# Shaping a minibinder against a Prevotella mRNA interferase

A tryptophan on one of the target's strands dominates this site, with side chains from two binder helices gathered around its ring. The target is an mRNA interferase from Prevotella sp., and the design is a 93-residue minibinder.

Target sequence: MVSQFDVYWVDLNPTKGAEMQKIRPCVVVSPNELNEHLQTIIVIPVTSSLHYYPFRVECTIMGKCGEIATDQIRTIDRSRLKNKICQLADKEIEALRGILVEMFQ

Starting binder: ESHLEEVYNEFVNAAFIPAPFKYAGEPDEPSSEEDKEFNRAFLDIERRFDEFLASGKANLDTLEAFFREFAREHAHILGNAQEIADEVMARAR

Modelled complex:
């Protein structure tokens, strides 16, 4: 049901301090073998603010340009997943896989 | 997933994707007032759609009215939502 490289709306709240609830598109990056068994999902948020930081991956979500903010990778409970938006395009998946390997080697 | 849920998801995705939201480089950066209004609108439509489906009155005509009322109430943060409702309903019919 939840598949690797799907994009979902995710409620990333709560956070600490004065922060309010924040709902953002996020890319599912946990493998399907874990997604089938665990209550938790690993996601990477997408931002429309293009800062061009190292290890960020450009993407297009329903015609809007964004960055997959790999530096903000996070484990969440499934209850934070809202609507499915789409799946990443194959080129974006390839780029993201490469960056994730590079980040953790 | 029912046809009404598919049409709802299409509306939500189209209406909320173009709205400005941003992710600063820092994990705990405070939300702007626009971010807070965006989040409230998202949670509002989710709750109201659950109530709409439970109402016993859910069909394409009442769904269209639901979208238009929501779009009118949130026009200040979702400026294209009325046009999106038109497009989504034209495709659904």
């Amino acid at each position: 049901m939840v598949s690797q490289f799907d994009v979902y709306w995710v409620d990333l709240n709560p956070t600490k301090g004065a922060e309010m609830q924040k709902i953002r598109p996020c890319v599912v990056v946990s493998p399907n073998e874990l997604n089938e068994h665990l209550q938790t999902i690993i996601v990477i948020p997408v931002t429309s603010s293009l800062h061009y930081y190292p290890f960020r991956v450009e993407c297009t979500i329903m015609g809007k340009c964004g960055e997959i903010a790999t530096d903000q990778i996070r484990t969440i409970d499934r209850s934070r997943l809202k609507n499915k938006i789409c799946q990443l395009a194959d080129k974006e998946i390839e780029a993201l896989r490469g960056i994730l390997v590079e980040m953790f080697q | 997933e029912s046809h009404l849920e598919e049409v709802y998801n299409e509306f939500v995705n189209a209406a909320f994707i173009p709205a400005p939201f941003k992710y600063a480089g820092e994990p705990d950066e405070p939300s702007s007032e626009e971010d807070k209004e965006f989040n409230r609108a998202f949670l509002d439509i989710e709750r109201r759609f659950d109530e709409f489906l439970a109402s016993g009155k859910a069909n394409l005509d009442t769904l269209e009215a639901f979208f238009r009322e929501f779009a009118r109430e949130h026009a200040h943060i979702l400026g294209n939502a009325q046009e999106i409702a038109d497009e989504v309903m034209a495709r659904a019919r």

That tryptophan is Trp9. The binder's Asn13 hydrogen-bonds to it, while Phe16, Ile17, Phe38 and Phe42 surround it. Two salt bridges join binder Asp35 and Glu46 to target Lys22 and Lys82, respectively.

All structures and binding effects here are computed, not measured. Each variant makes one swap in the parent, meaning the best design so far.

## 1. S31E

I'd call S31E neutral for predicted binding. The loop serine has no stable partner, and the longer glutamate only grazes target Asn13 and Gln21. The pose shifts, and binder Lys22 loses its backbone hydrogen bond to target Arg24. The parent stays.

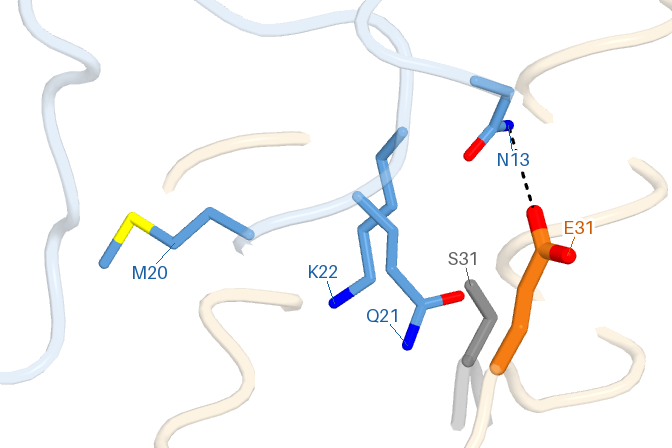
S31E, with the old side chain in gray, the new one in orange, and target Asn13, Met20, Gln21 and Lys22 in blue. Here and below, any dashes link polar atoms that lie close in one sampled model; the description keeps to bonds found in a majority of the models.

## 2. E29D

The computed effect of E29D on binding is neutral, so Glu29 remains. Neither acid holds the target from this loop position. Elsewhere, binder Glu26 meets target His51 while binder Tyr23 leaves target Thr47, possibly an even trade.

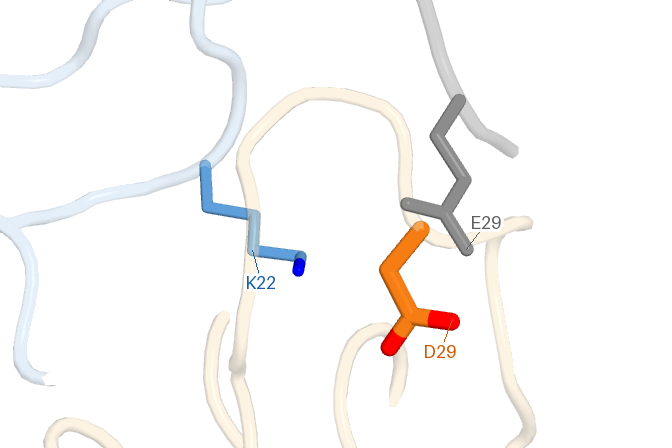
E29D and target Lys22, with the old binder overlaid on the new pose.

## 3. S31D

For S31D, modelled binding comes out level with the parent. Aspartate brushes target Gln21 and Lys22, and the backbone bond to target Arg24 again disappears. Neither acid tried here finds a firm partner, and serine is retained.

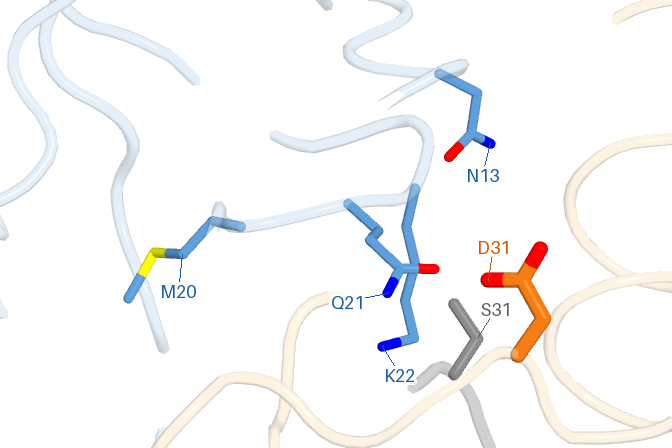
S31D beside target Asn13, Met20, Gln21 and Lys22.

## 4. E26D

I'd rate E26D a draw for predicted binding, leaving the parent in place. The loop glutamate has no lasting contact, and aspartate skims target Ser49, His51 and Arg56 without forming a salt bridge. The binder shifts and gives up the same backbone bond to target Arg24.

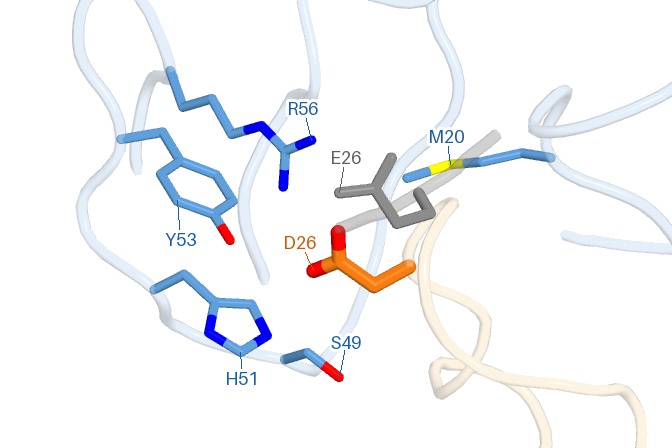
Overlay of E26D near target Ser49, His51 and Arg56.

## 5. K22D

The effect of K22D on binding is predicted to be neutral, and the swap is dropped. Binder Lys22, in helix 1, has a backbone hydrogen bond to target Arg24. Aspartate makes no stable contact, although its charge complements arginine. A new backbone bond from binder Ile17 to target Lys64 may compensate.

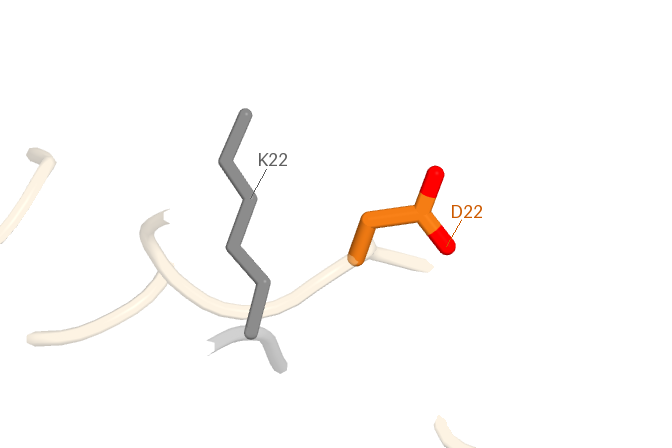
Overlay of K22D, with no target residue close enough to draw.

## 6. P27E

With P27E, computed binding matches the parent's. Glutamate adds charge and should loosen the loop, but neither it nor proline engages the target in this pose. Proline stays.

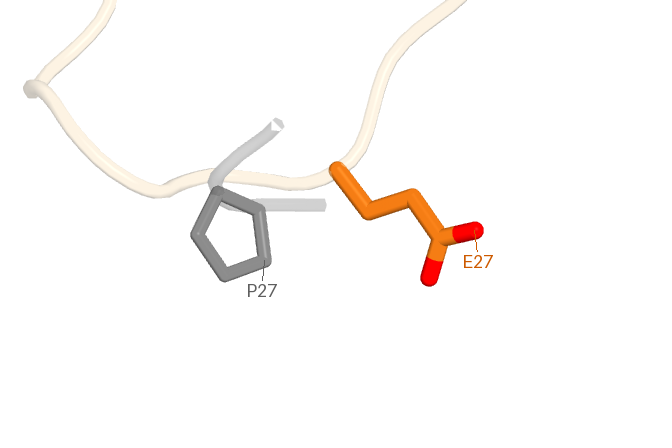
Overlay of P27E, with no target residue in drawing range.

## 7. K36Q

I'd call K36Q neutral for modelled binding, so it is set aside. The helix 2 lysine only grazes target Met20, and glutamine has no persistent contact, suggesting there is little to lose.

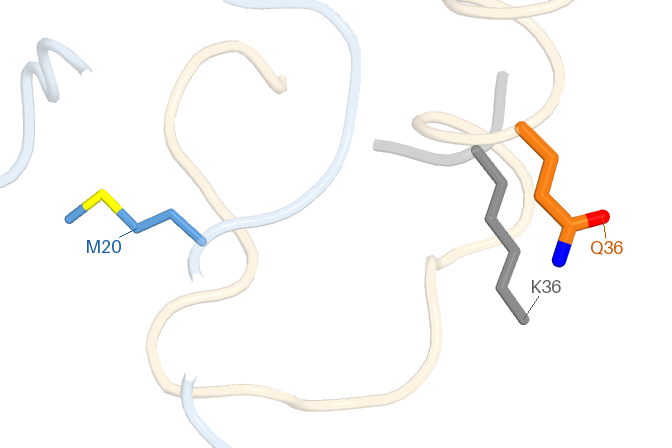
K36Q next to target Met20.

## 8. P27N

The predicted effect of P27N on binding is neutral. Asparagine, like the proline it replaces, finds no partner. A hydrogen bond appears between binder Ser31 and target Gln21 without evident benefit, and the parent stands.

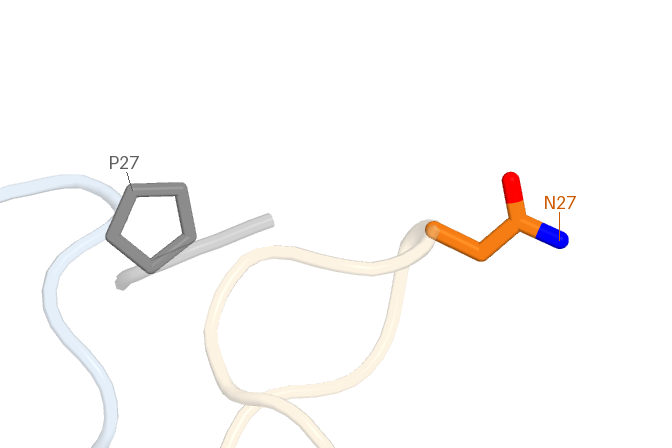
Overlay of P27N, with no target residue near enough to show.

## 9. D28S

For D28S, the binding prediction is parity with the parent, which is kept. Neither loop residue holds the target. The pose moves, bringing binder Phe21 against target Lys64 but removing the backbone bond to target Arg24 and binder Tyr23's contact with target Thr47.

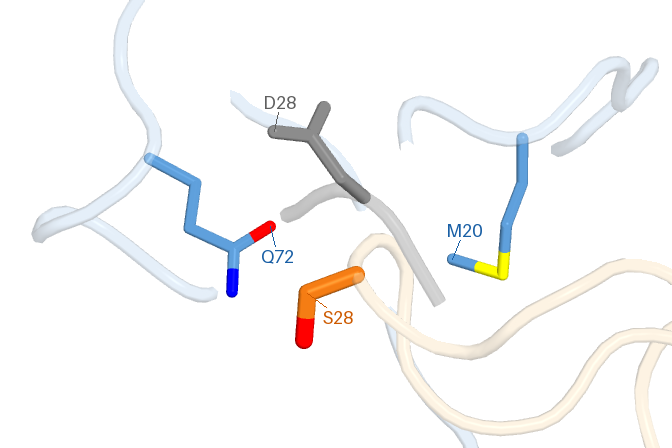
Overlay of D28S with target Met20 and Gln72.

## 10. A24G

I'd call A24G a winner for predicted binding, by a large margin, and it becomes the parent. Alanine, in the loop just past helix 1, has no stable contact, whereas glycine makes backbone hydrogen bonds to target Arg24 and Ser48. The binder resettles, placing its Pro20 against target Trp9 and Pro25, and its Phe21 against target Ile61. Binder Lys22 and Tyr23 release target Arg24 and Thr47, respectively.

Glycine can adopt backbone angles that are costly for alanine. My inference is that this freedom lets the main chain lie against the target and improves the neighbouring hydrophobic fit.

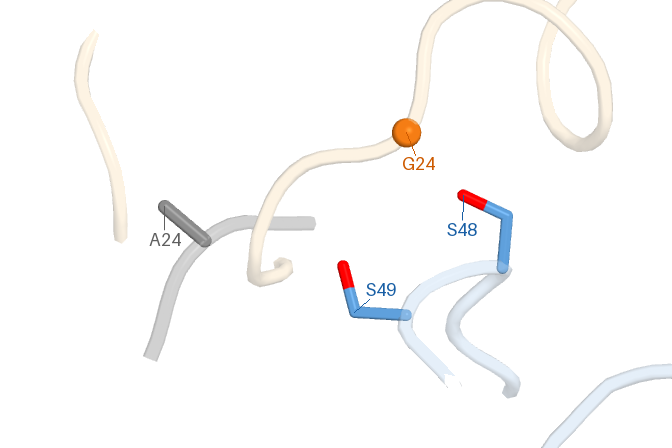
Overlay of A24G beside target Ser48 and Ser49.

## 11. A14N

The computed effect of A14N on binding is negative, so alanine stays. Both residues just brush target Met62 from helix 1, and binder Ile17 gains contact with target Ile85. The contacts don't explain the loss, though asparagine's poor helix propensity might.

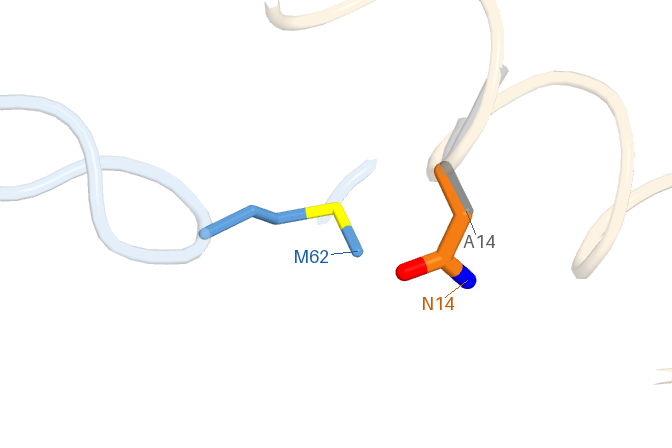
A14N near target Met62.

## 12. P20F

For P20F, modelled binding shows a gain over the parent, and the swap is carried forward with A24G. Proline, in helix 1, rests on target Trp9 and Pro25 and has a backbone bond to Ser48. Phenylalanine lacks that bond but extends the packing to target Arg24, Val46, Thr47 and Ser48.

Hydrogen bonds also change hands: target Asn83 passes from binder Asn9 to Asn13, and target Ser48 from binder Gly24 to Gly25. Binder Ile17 meets target Ile85, while binder Asp35 loses a salt bridge to target Arg24. The benefit could come from broader packing or from relieving the helix of a proline.

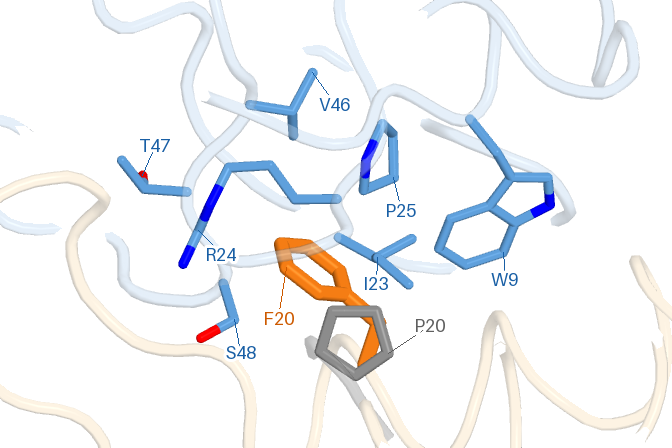
P20F among target Trp9, Arg24, Pro25, Val46, Thr47 and Ser48.

## 13. E29N

I'd judge E29N neutral for predicted binding, and it is not adopted. In this parent, Glu29 has a backbone hydrogen bond to target Lys22. Asparagine preserves it, suggesting that the charge is dispensable. Neighbouring loop contacts rearrange, and binder Asp35 regains its bridge to target Arg24.

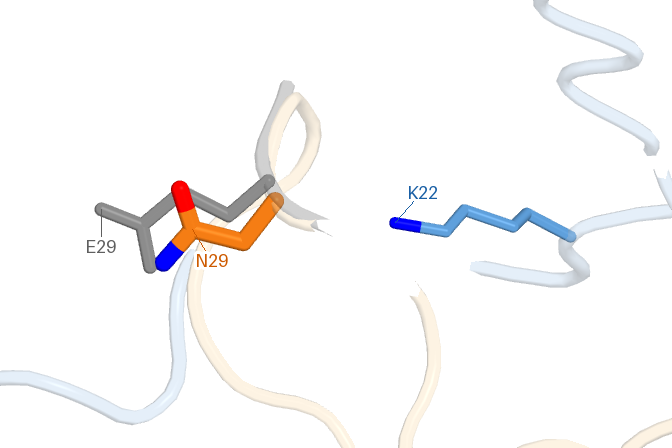
E29N beside target Lys22.

## 14. F21W

The modelled effect of F21W on binding is neutral. Phe21, in helix 1, lies against target Ser48, Ile61, Lys64 and Cys65. Tryptophan keeps these, reaches Val46 and hydrogen-bonds to the Cys65 backbone. However, binder Phe20 loses target Val46 and Thr47, so the two rings may compete for space. Phe21 remains.

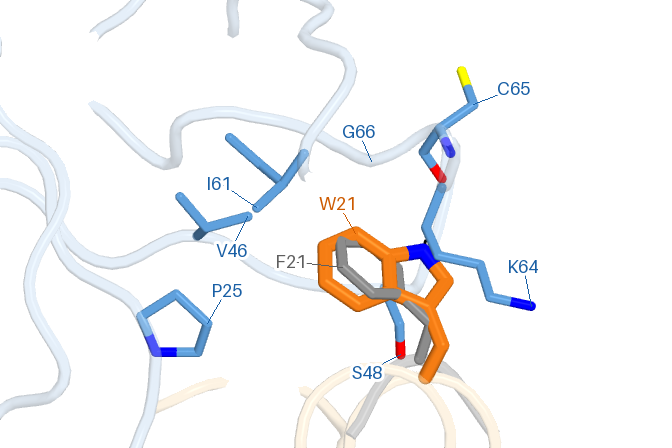
F21W with target Val46, Ser48, Ile61, Lys64 and Cys65.

## 15. N9T

With N9T, predicted binding is on a par with the parent, so Asn9 stays. Both residues lean on target Asn83 from helix 1. Threonine adds a hydrogen bond to it just as binder Asn13 loses one, which looks like a simple exchange.

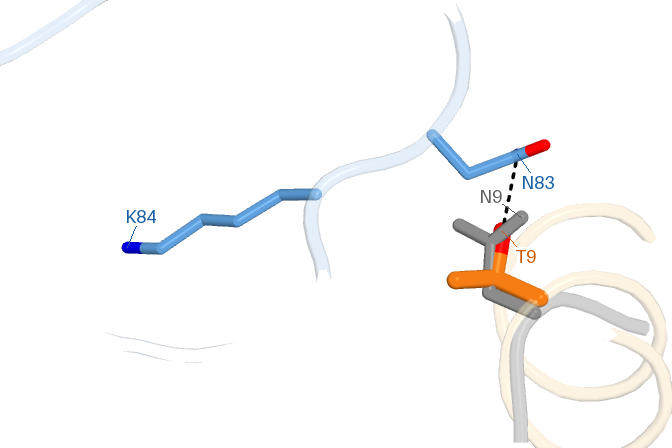
N9T near target Asn83 and Lys84.

## 16. A14F

I'd call A14F a tie for computed binding, and alanine is retained. Phenylalanine turns a glancing contact with target Met62 into proper packing. Aromatic rings generally suit methionine, but binder Asn13 and Ile17 already cover this one, perhaps leaving little to gain.

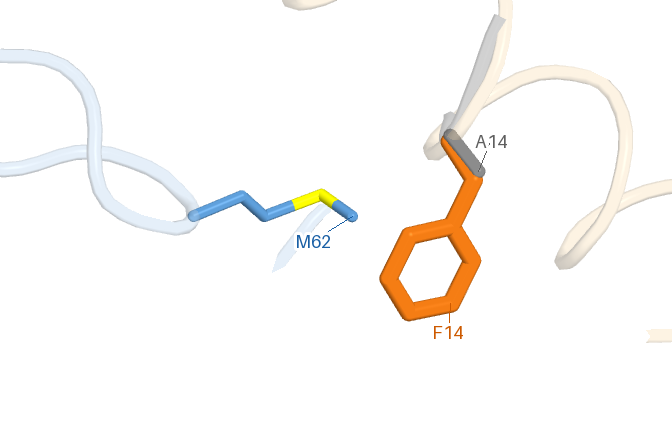
A14F beside target Met62.

## 17. F16P

The predicted effect of F16P on binding is strongly negative, and the swap is rejected. Proline still touches target Trp9, as phenylalanine does, but it has neither a broad aromatic face nor an amide hydrogen to support helix 1. Binder Asn13 trades its hydrogen bond to Trp9 for a backbone one and loses target Met62. I suspect both helix distortion and poorer coverage of the tryptophan, though this variant cannot separate them.

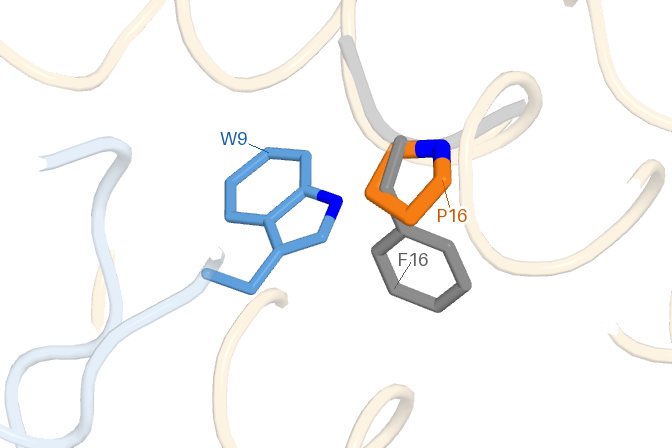
F16P against target Trp9.

## 18. F20V

For F20V, expected binding is about equal to the parent's, and Phe20 stays. Valine keeps only target Trp9 and Pro25 from the ring's wider footprint. Surrounding polar contacts reshuffle, with binder Phe21 replacing Gly25 in a backbone bond to target Ser48. Since valine does about as well with proline's packing partners, the P20F gain may owe more to removing proline than to adding a ring.

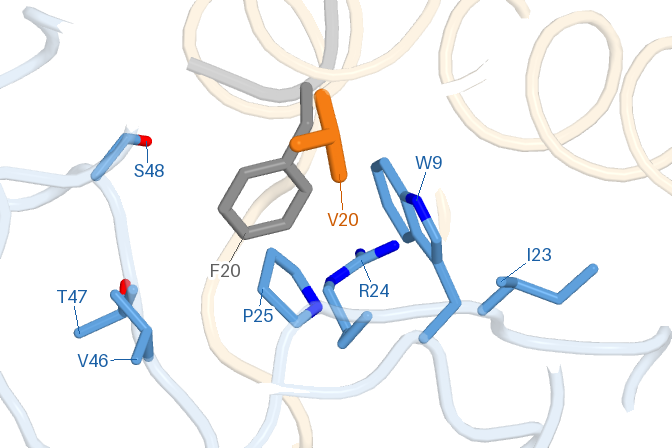
F20V among target Trp9, Arg24, Pro25, Val46, Thr47 and Ser48.

## The final design and what the target wants

The best design carries A24G and P20F. It is predicted to bind far better than the start, with a confidently modelled interface.

Final binder: ESHLEEVYNEFVNAAFIPAFFKYGGEPDEPSSEEDKEFNRAFLDIERRFDEFLASGKANLDTLEAFFREFAREHAHILGNAQEIADEVMARAR

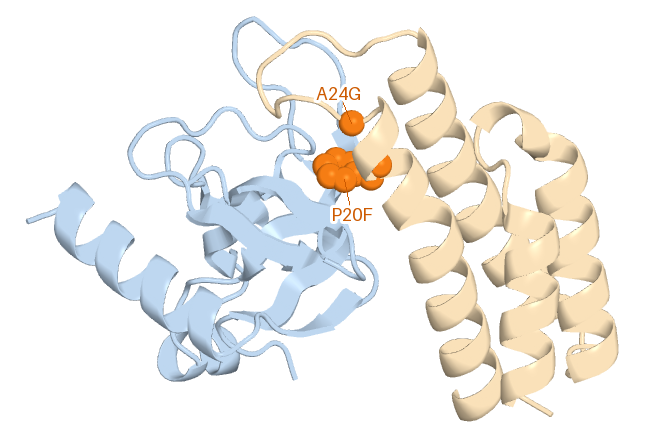
The final complex, with the target in pale blue, the binder in pale orange and the changes A24G and P20F as orange spheres.

The predictions favor a hydrophobic collar around target Trp9, formed by binder Phe16, Ile17, Phe20, Phe38 and Phe42, with a hydrogen bond from binder Asn13. Position 20 accepts phenylalanine or valine, and position 21 accepts phenylalanine or tryptophan against target Ile61 and Lys64. Binder Asp35 and Glu46 pair with target lysines, although neither acid is varied here.

Above all, the predictions favor glycine at binder position 24. In the final model, Gly24 and Gly25 make backbone bonds to target Arg24, and the following loop residues engage target His51, Arg56, Gln72 and Lys22. The neutral swaps at binder positions 26 to 28 precede that arrangement, so their tolerance may not carry over.

They disfavor proline at binder positions 16 and 20 and asparagine at 14, all poor helix formers. Extra bulk at 14 or 21 brings no predicted gain, nor does exchanging polar side chains on loop positions that sit clear of the target.